# Mutating a minibinder against a recombinase catalytic domain

A leucine on one of the target's helices sat at the heart of the site, where hydrophobic side chains from the binder's second and third helices converged. The target was a resolvase/invertase-type recombinase catalytic domain-containing protein from Bacillota, and the design was a 67-residue minibinder.

Target sequence: MQKLKMAAYCRVSTDQEEQLLSYENQVNYYTNYISENPLYEYAGTYADEGISGTNTKKRDEFNRMIADCRAGKIDMIITKSISRFARNTLDCLNYVRELKDLGIGIIFEKENINNLRAKGEVLLTILSSLAQDESRSIS

Starting binder: MSEEAMRRLVRRLVREHMELYDREPGYSPLEIILMVFQKAAPEVPDEDAQELGPMIVREFMRRLRAR

That leucine, target Leu130, met binder Leu30, Ile33, Val57 and Met61. Binder Leu34 and Phe37 covered more hydrophobic surface, while binder Glu31 and Arg65 formed salt bridges with target Lys110 and Asp133, respectively.

However plausible they look, all structures and outcomes here were computed, not measured. Each mutant was built on and compared with the best design so far, called the reference. Residues belong to the binder unless marked as the target's.

## 1. Y27W and Q38L

For Y27W with Q38L, predicted affinity went down. Tyr27, in a loop, had only grazed target Lys110, while Gln38 on helix 2 had hydrogen-bonded to the backbone of target Glu111. A leucine side chain cannot make that bond, but the mutant could not be placed reliably, so the cause stayed uncertain.

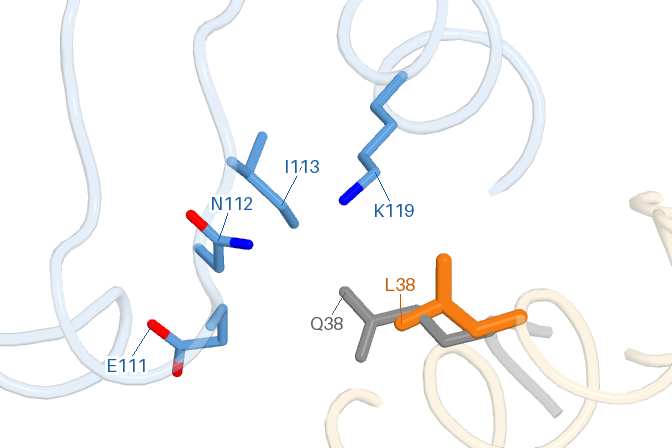
Q38L near target Glu111, Asn112, Ile113 and Lys119, with the old side chain gray, the new one orange and target residues blue. In every panel, a dashed line is a polar contact in that particular model; the text goes by what most predictions agree on, which may be fewer bonds.

## 2. P29K and D46E

Under P29K and D46E, the modelled interface became stronger. Pro29 on helix 2 had made no lasting contact, whereas Lys29 formed a salt bridge with target Glu134. Position 46 on helix 3 stayed out of the interface with either acid. The new charge pair was the likelier explanation, though it was not tested alone. Both mutations entered the reference.

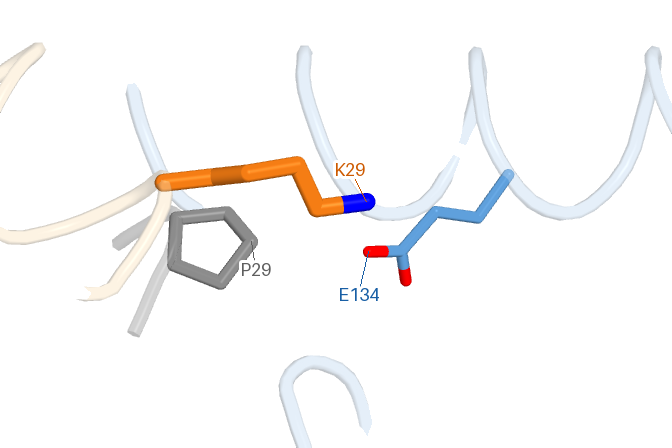
P29K beside target Glu134.

## 3. F37V and V57T

Computationally, the binder carrying F37V and V57T bound far less favorably than the reference. Phe37 on helix 2 had rested on target Val122 and Ile126, which the shorter valine hardly reached. On helix 3, Thr57 kept valine's contacts with target Ser129 and Leu130 but lost target Ile126. Leu34 picked up that isoleucine, apparently without making up for the thinner packing.

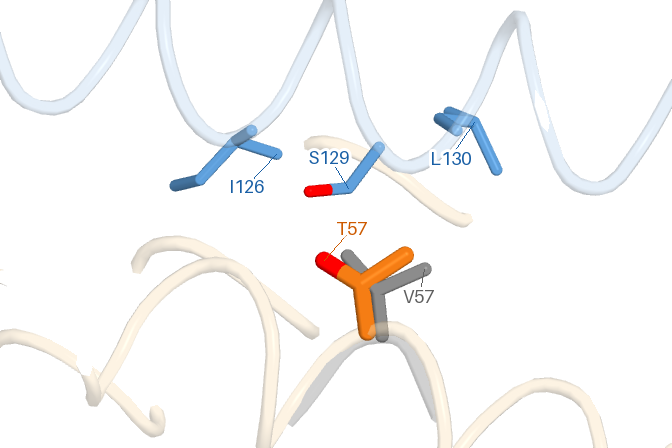
V57T with target Ile126, Ser129 and Leu130.

## 4. E31R and P54G

Per the model, E31R with P54G probably lowered affinity sharply. Glu31 on helix 2 had packed and paired with target Lys110, and arginine put a positive charge beside that lysine instead. On helix 3, Pro54 had leaned on target Thr125, whereas glycine only brushed target Thr125 and Ser129. Charge repulsion was a plausible cause, possibly compounded by glycine loosening the helix.

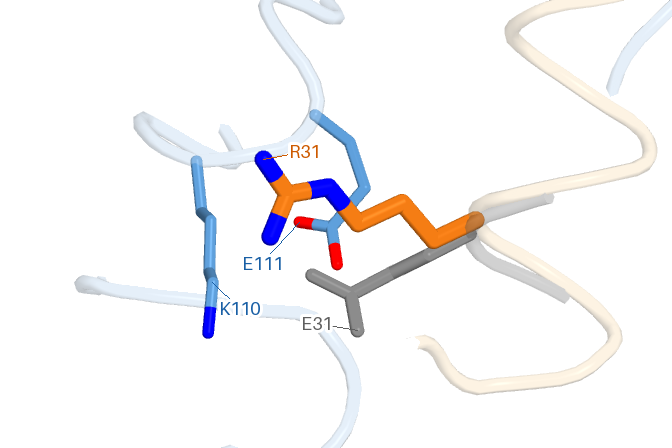
E31R beside target Lys110 and Glu111.

## 5. E31D, Q38A and R65F

The mutant with E31D, Q38A and R65F registered a drop in predicted affinity. The shorter Asp31 kept the salt bridge to target Lys110 but no longer packed against it. Ala38 gave up the backbone hydrogen bond to target Glu111. On helix 3, Phe65 lay against target Ser137, replacing arginine's salt bridge to target Asp133. Any of these losses could have contributed.

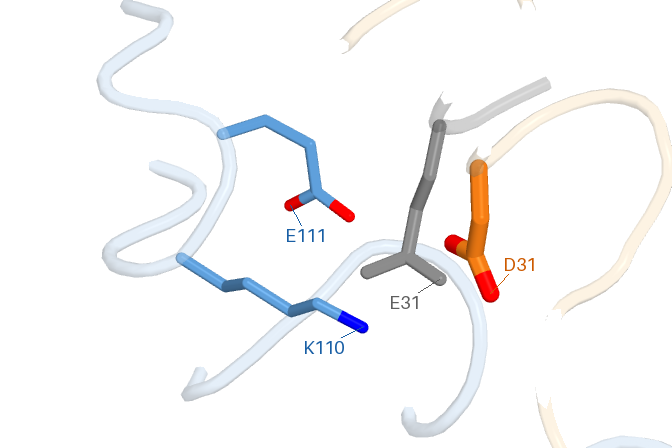
E31D with target Lys110 and Glu111.

## 6. E31Q and I33L

With E31Q and I33L, the computed interface weakened. Neutral Gln31 touched target Glu111 but could not form the salt bridge to target Lys110. On helix 2, Leu33 covered target Ile126 and Leu130 as isoleucine had, yet Phe37 slipped off target Ile126 and Pro54 off target Thr125. Both the missing charge and the disturbed packing may have mattered.

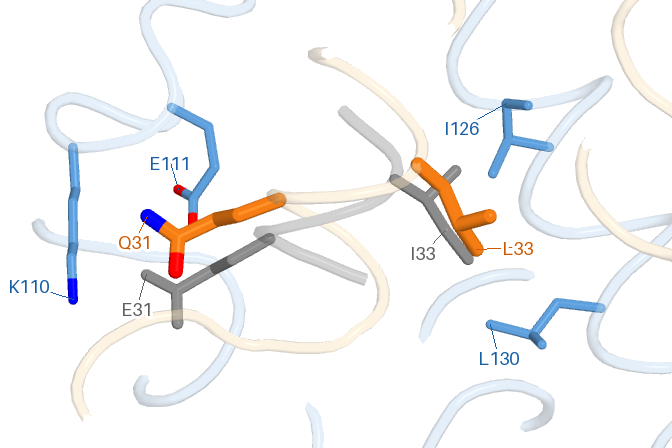
E31Q and I33L with target Lys110, Glu111, Ile126 and Leu130.

## 7. L30Q, F37I and V57I

The binder carrying L30Q, F37I and V57I was computed to bind much less favorably than the reference. Leu30 on helix 2 had nestled among target Ile82, Leu127 and Leu130, a greasy setting poorly suited to a polar amide. The isoleucines also changed the shapes of side chains that had met target Ile126. No dependable bound arrangement emerged, so these explanations rested on the old contacts alone.

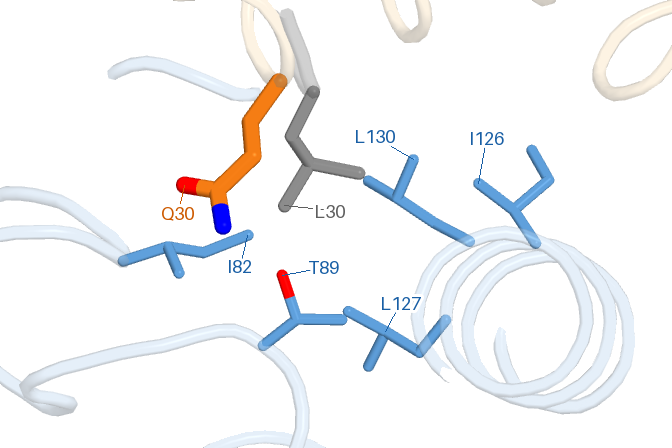
L30Q, overlaid on the earlier design's pose, with target Ile82, Thr89, Ile126, Leu127 and Leu130.

## 8. P54H and V57L

According to the model, P54H with V57L probably reduced affinity. His54 retained proline's contact with target Thr125, but Leu57 touched only target Ser129, leaving target Ile126 and Leu130. Gln50 gained a hydrogen bond to target Thr125, while Lys29 lost its salt bridge, Phe37 left target Ile126 and Met61 left target Asp133. The scattered losses suggested that the bulkier pair fitted poorly.

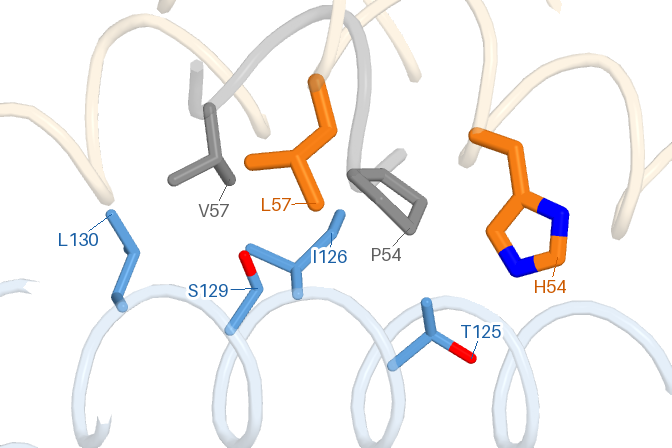
V57L and P54H with target Thr125, Ile126, Ser129 and Leu130.

## 9. E31M and Q38M

For E31M with Q38M, predicted affinity fell steeply. Met31 lay against target Lys110 and Glu111 but offered the lysine no opposite charge. Met38 lost glutamine's bond to the backbone of target Glu111 and found no other partner. The binder also shifted on the target, suggesting that these polar contacts had helped position helix 2.

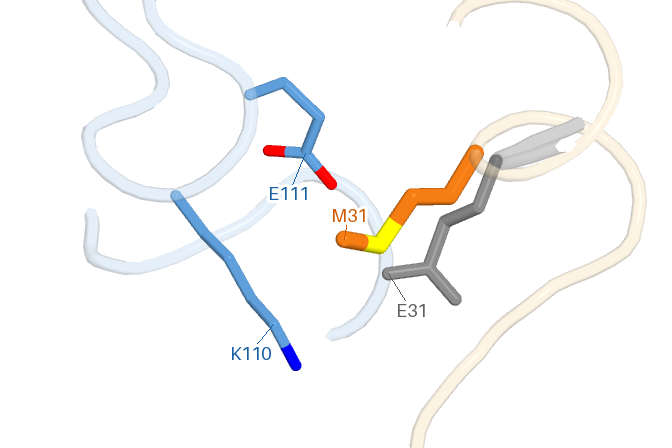
E31M beside target Lys110 and Glu111.

## 10. E31D, F37L and Q50V

Under E31D, F37L and Q50V, the modelled interface became weaker. This time Asp31 missed the salt bridge to target Lys110 while remaining near the like charge of target Glu111. Leu37 only skimmed target Val122 and Ile126, Val50 on helix 3 lost glutamine's faint contact with target Thr125, and Leu34 left target Ile113. Shorter reach at positions 31 and 37 was a plausible cause.

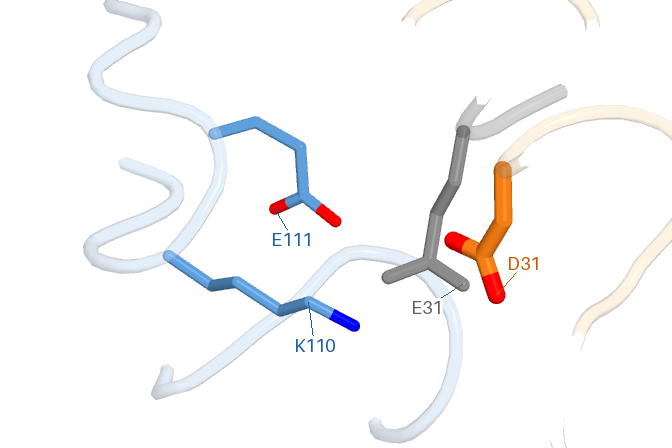
E31D near target Lys110 and Glu111.

## 11. L9R, E47D and P54E

Computationally, the mutant with L9R, E47D and P54E bound comparably to the reference. Positions 9 on helix 1 and 47 on helix 3 had no stable target contact before or after. Glu54 rested on target Thr125 as proline had, and Gln50 gained packing and a hydrogen bond there, without net benefit. Proline seemed dispensable at 54, but the mutations were not kept.

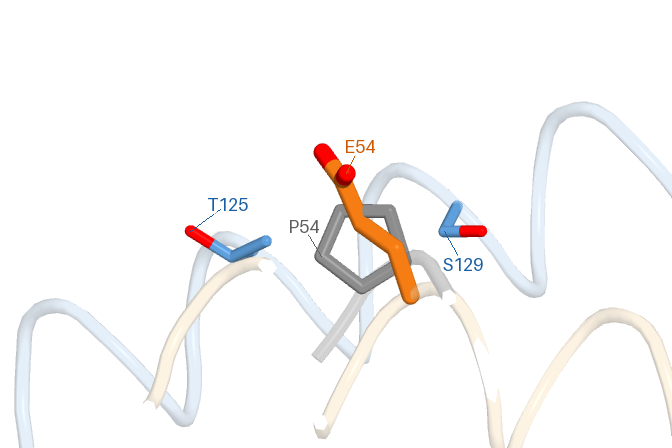
P54E with target Thr125 and Ser129.

## 12. F37Y and P54A

Per the model, F37Y with P54A probably boosted affinity. Tyr37 preserved the aromatic packing against target Val122 and Ile126, while Ala54 traded proline's packing for glancing contact with target Thr125 and Ser129. Gln50 now reached target Val122, and Leu34 lost target Ile113. The contacts did not clearly explain the gain, though alanine's preference for helices may have helped. This mutant became the reference.

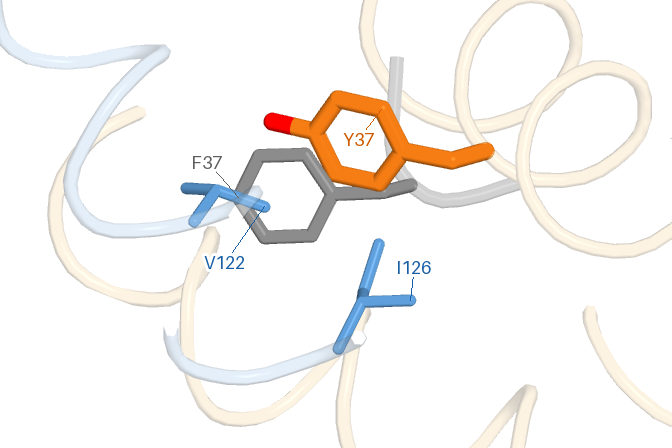
F37Y with target Val122 and Ile126.

## 13. V10A, V36I and A49W

With V10A, V36I and A49W, predicted affinity stayed flat. Positions 10 on helix 1 and 36 on helix 2 remained outside the interface. Ala49 on helix 3 had scarcely reached target Val122, whereas the large tryptophan ring lay against target Ala118 and Lys119. The added contact brought no evident advantage in this combination, and the reference was unchanged.

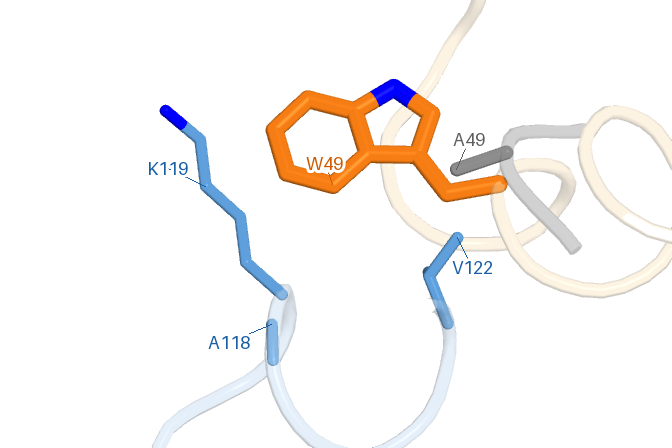
A49W with target Ala118, Lys119 and Val122.

## 14. Q38D, A49W and V57T

Under Q38D, A49W and V57T, the predicted interface grew stronger. Asp38 exchanged the backbone hydrogen bond to target Glu111 for a salt bridge with target Lys119, and Trp49 reached target Ala118. Thr57 again held target Ser129 and Leu130 while losing target Ile126. Tyr37 swapped target Ile126 for target Lys119, and Leu34 regained target Ile113.

The new charge pair was an appealing explanation, but its effect was not isolated. Threonine's acceptance here also hinted that F37V had been the larger problem in mutant 3. All three mutations were carried forward.

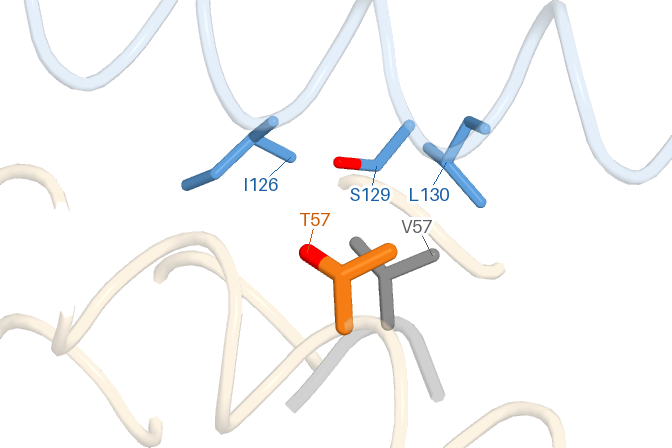
V57T beside target Ile126, Ser129 and Leu130.

## 15. E31W and R65H

In the computation, the binder carrying E31W and R65H bound less favorably than the reference. Trp31 lay across target Lys110 and Glu111 in place of the salt bridge. His65 still hydrogen-bonded to target Asp133 and Ser137 but lacked arginine's ionic pairing with the aspartate. Packing and hydrogen bonds apparently did not compensate for the lost charges.

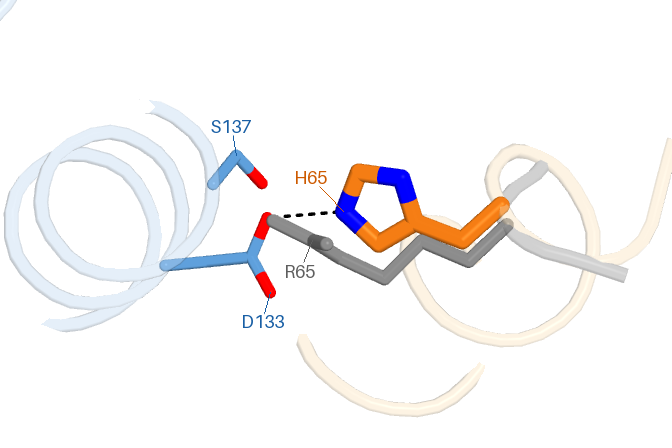
R65H with target Asp133 and Ser137.

## 16. Q50R and M61T

By the model's estimate, Q50R with M61T probably left affinity about the same. Arg50 kept the packing against target Glu121 and Val122 but dropped the hydrogen bond to target Thr125. On helix 3, Thr61 retained target Asp133 and lost target Leu130. Glu31 no longer sat close to target Glu111, and less repulsion may have offset those losses. Neither mutation was kept.

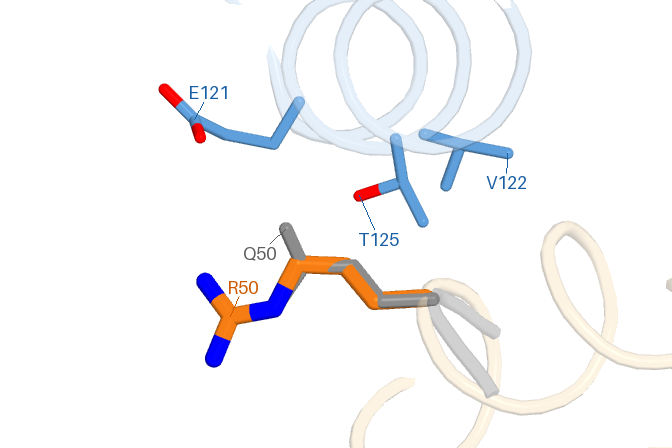
Q50R with target Glu121, Val122 and Thr125.

## 17. L34E and Q50E

For L34E with Q50E, predicted affinity went far down. Leu34 on helix 2 had packed against target Glu111 and Ile113, and Gln50 against target Glu121 and Val122. Each mutation thus put a negative charge where it would face both an acid and a hydrophobic side chain. Repulsion and the cost of burying charge were likely causes, though the mutant gave no trustworthy pose to inspect.

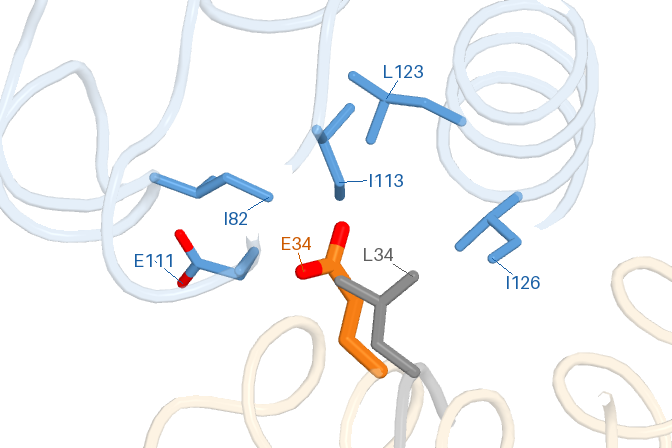
L34E with target Ile82, Glu111, Ile113, Leu123 and Ile126.

## The resulting design and the target's preferences

Mutant 14 was the best overall and was predicted to bind far better than the start. It carried P29K, F37Y, Q38D, D46E, A49W, P54A and V57T.

Final binder: MSEEAMRRLVRRLVREHMELYDREPGYSKLEIILMVYDKAAPEVPEEDWQELGAMITREFMRRLRAR

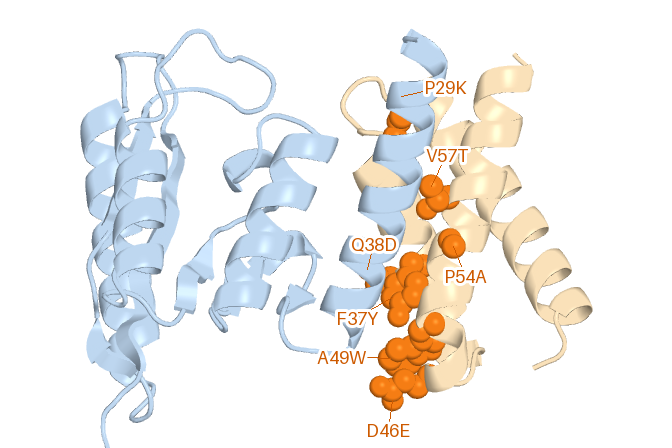
The final complex, with the target pale blue, the binder pale orange and side chains that differ from the start as orange spheres.

The predictions favored a hydrophobic face on helix 2, with Leu30, Ile33 and Leu34 covering target Ile82, Ile113, Ile126, Leu127 and Leu130. They also favored an aromatic ring at 37 over target Val122. On helix 3, a compact valine or threonine suited position 57, while 54 accepted proline, alanine or glutamate. Trp49, Gln50 and Met61 extended the interface, though those positions appeared more forgiving.

Around that core, the favored design matched charges: Lys29 to target Glu134, Glu31 to target Lys110, Asp38 to target Lys119 and Arg65 to target Asp133. Every mutant that replaced Glu31 or Arg65 fared worse, even with aspartate at 31.

Because mutations always came in groups, these preferences remained inferences. Within that limit, the predictions argued against polar or charged side chains at 30 and 34, aliphatic replacements at 37, extra bulk at 57, and trading a salt bridge for packing alone.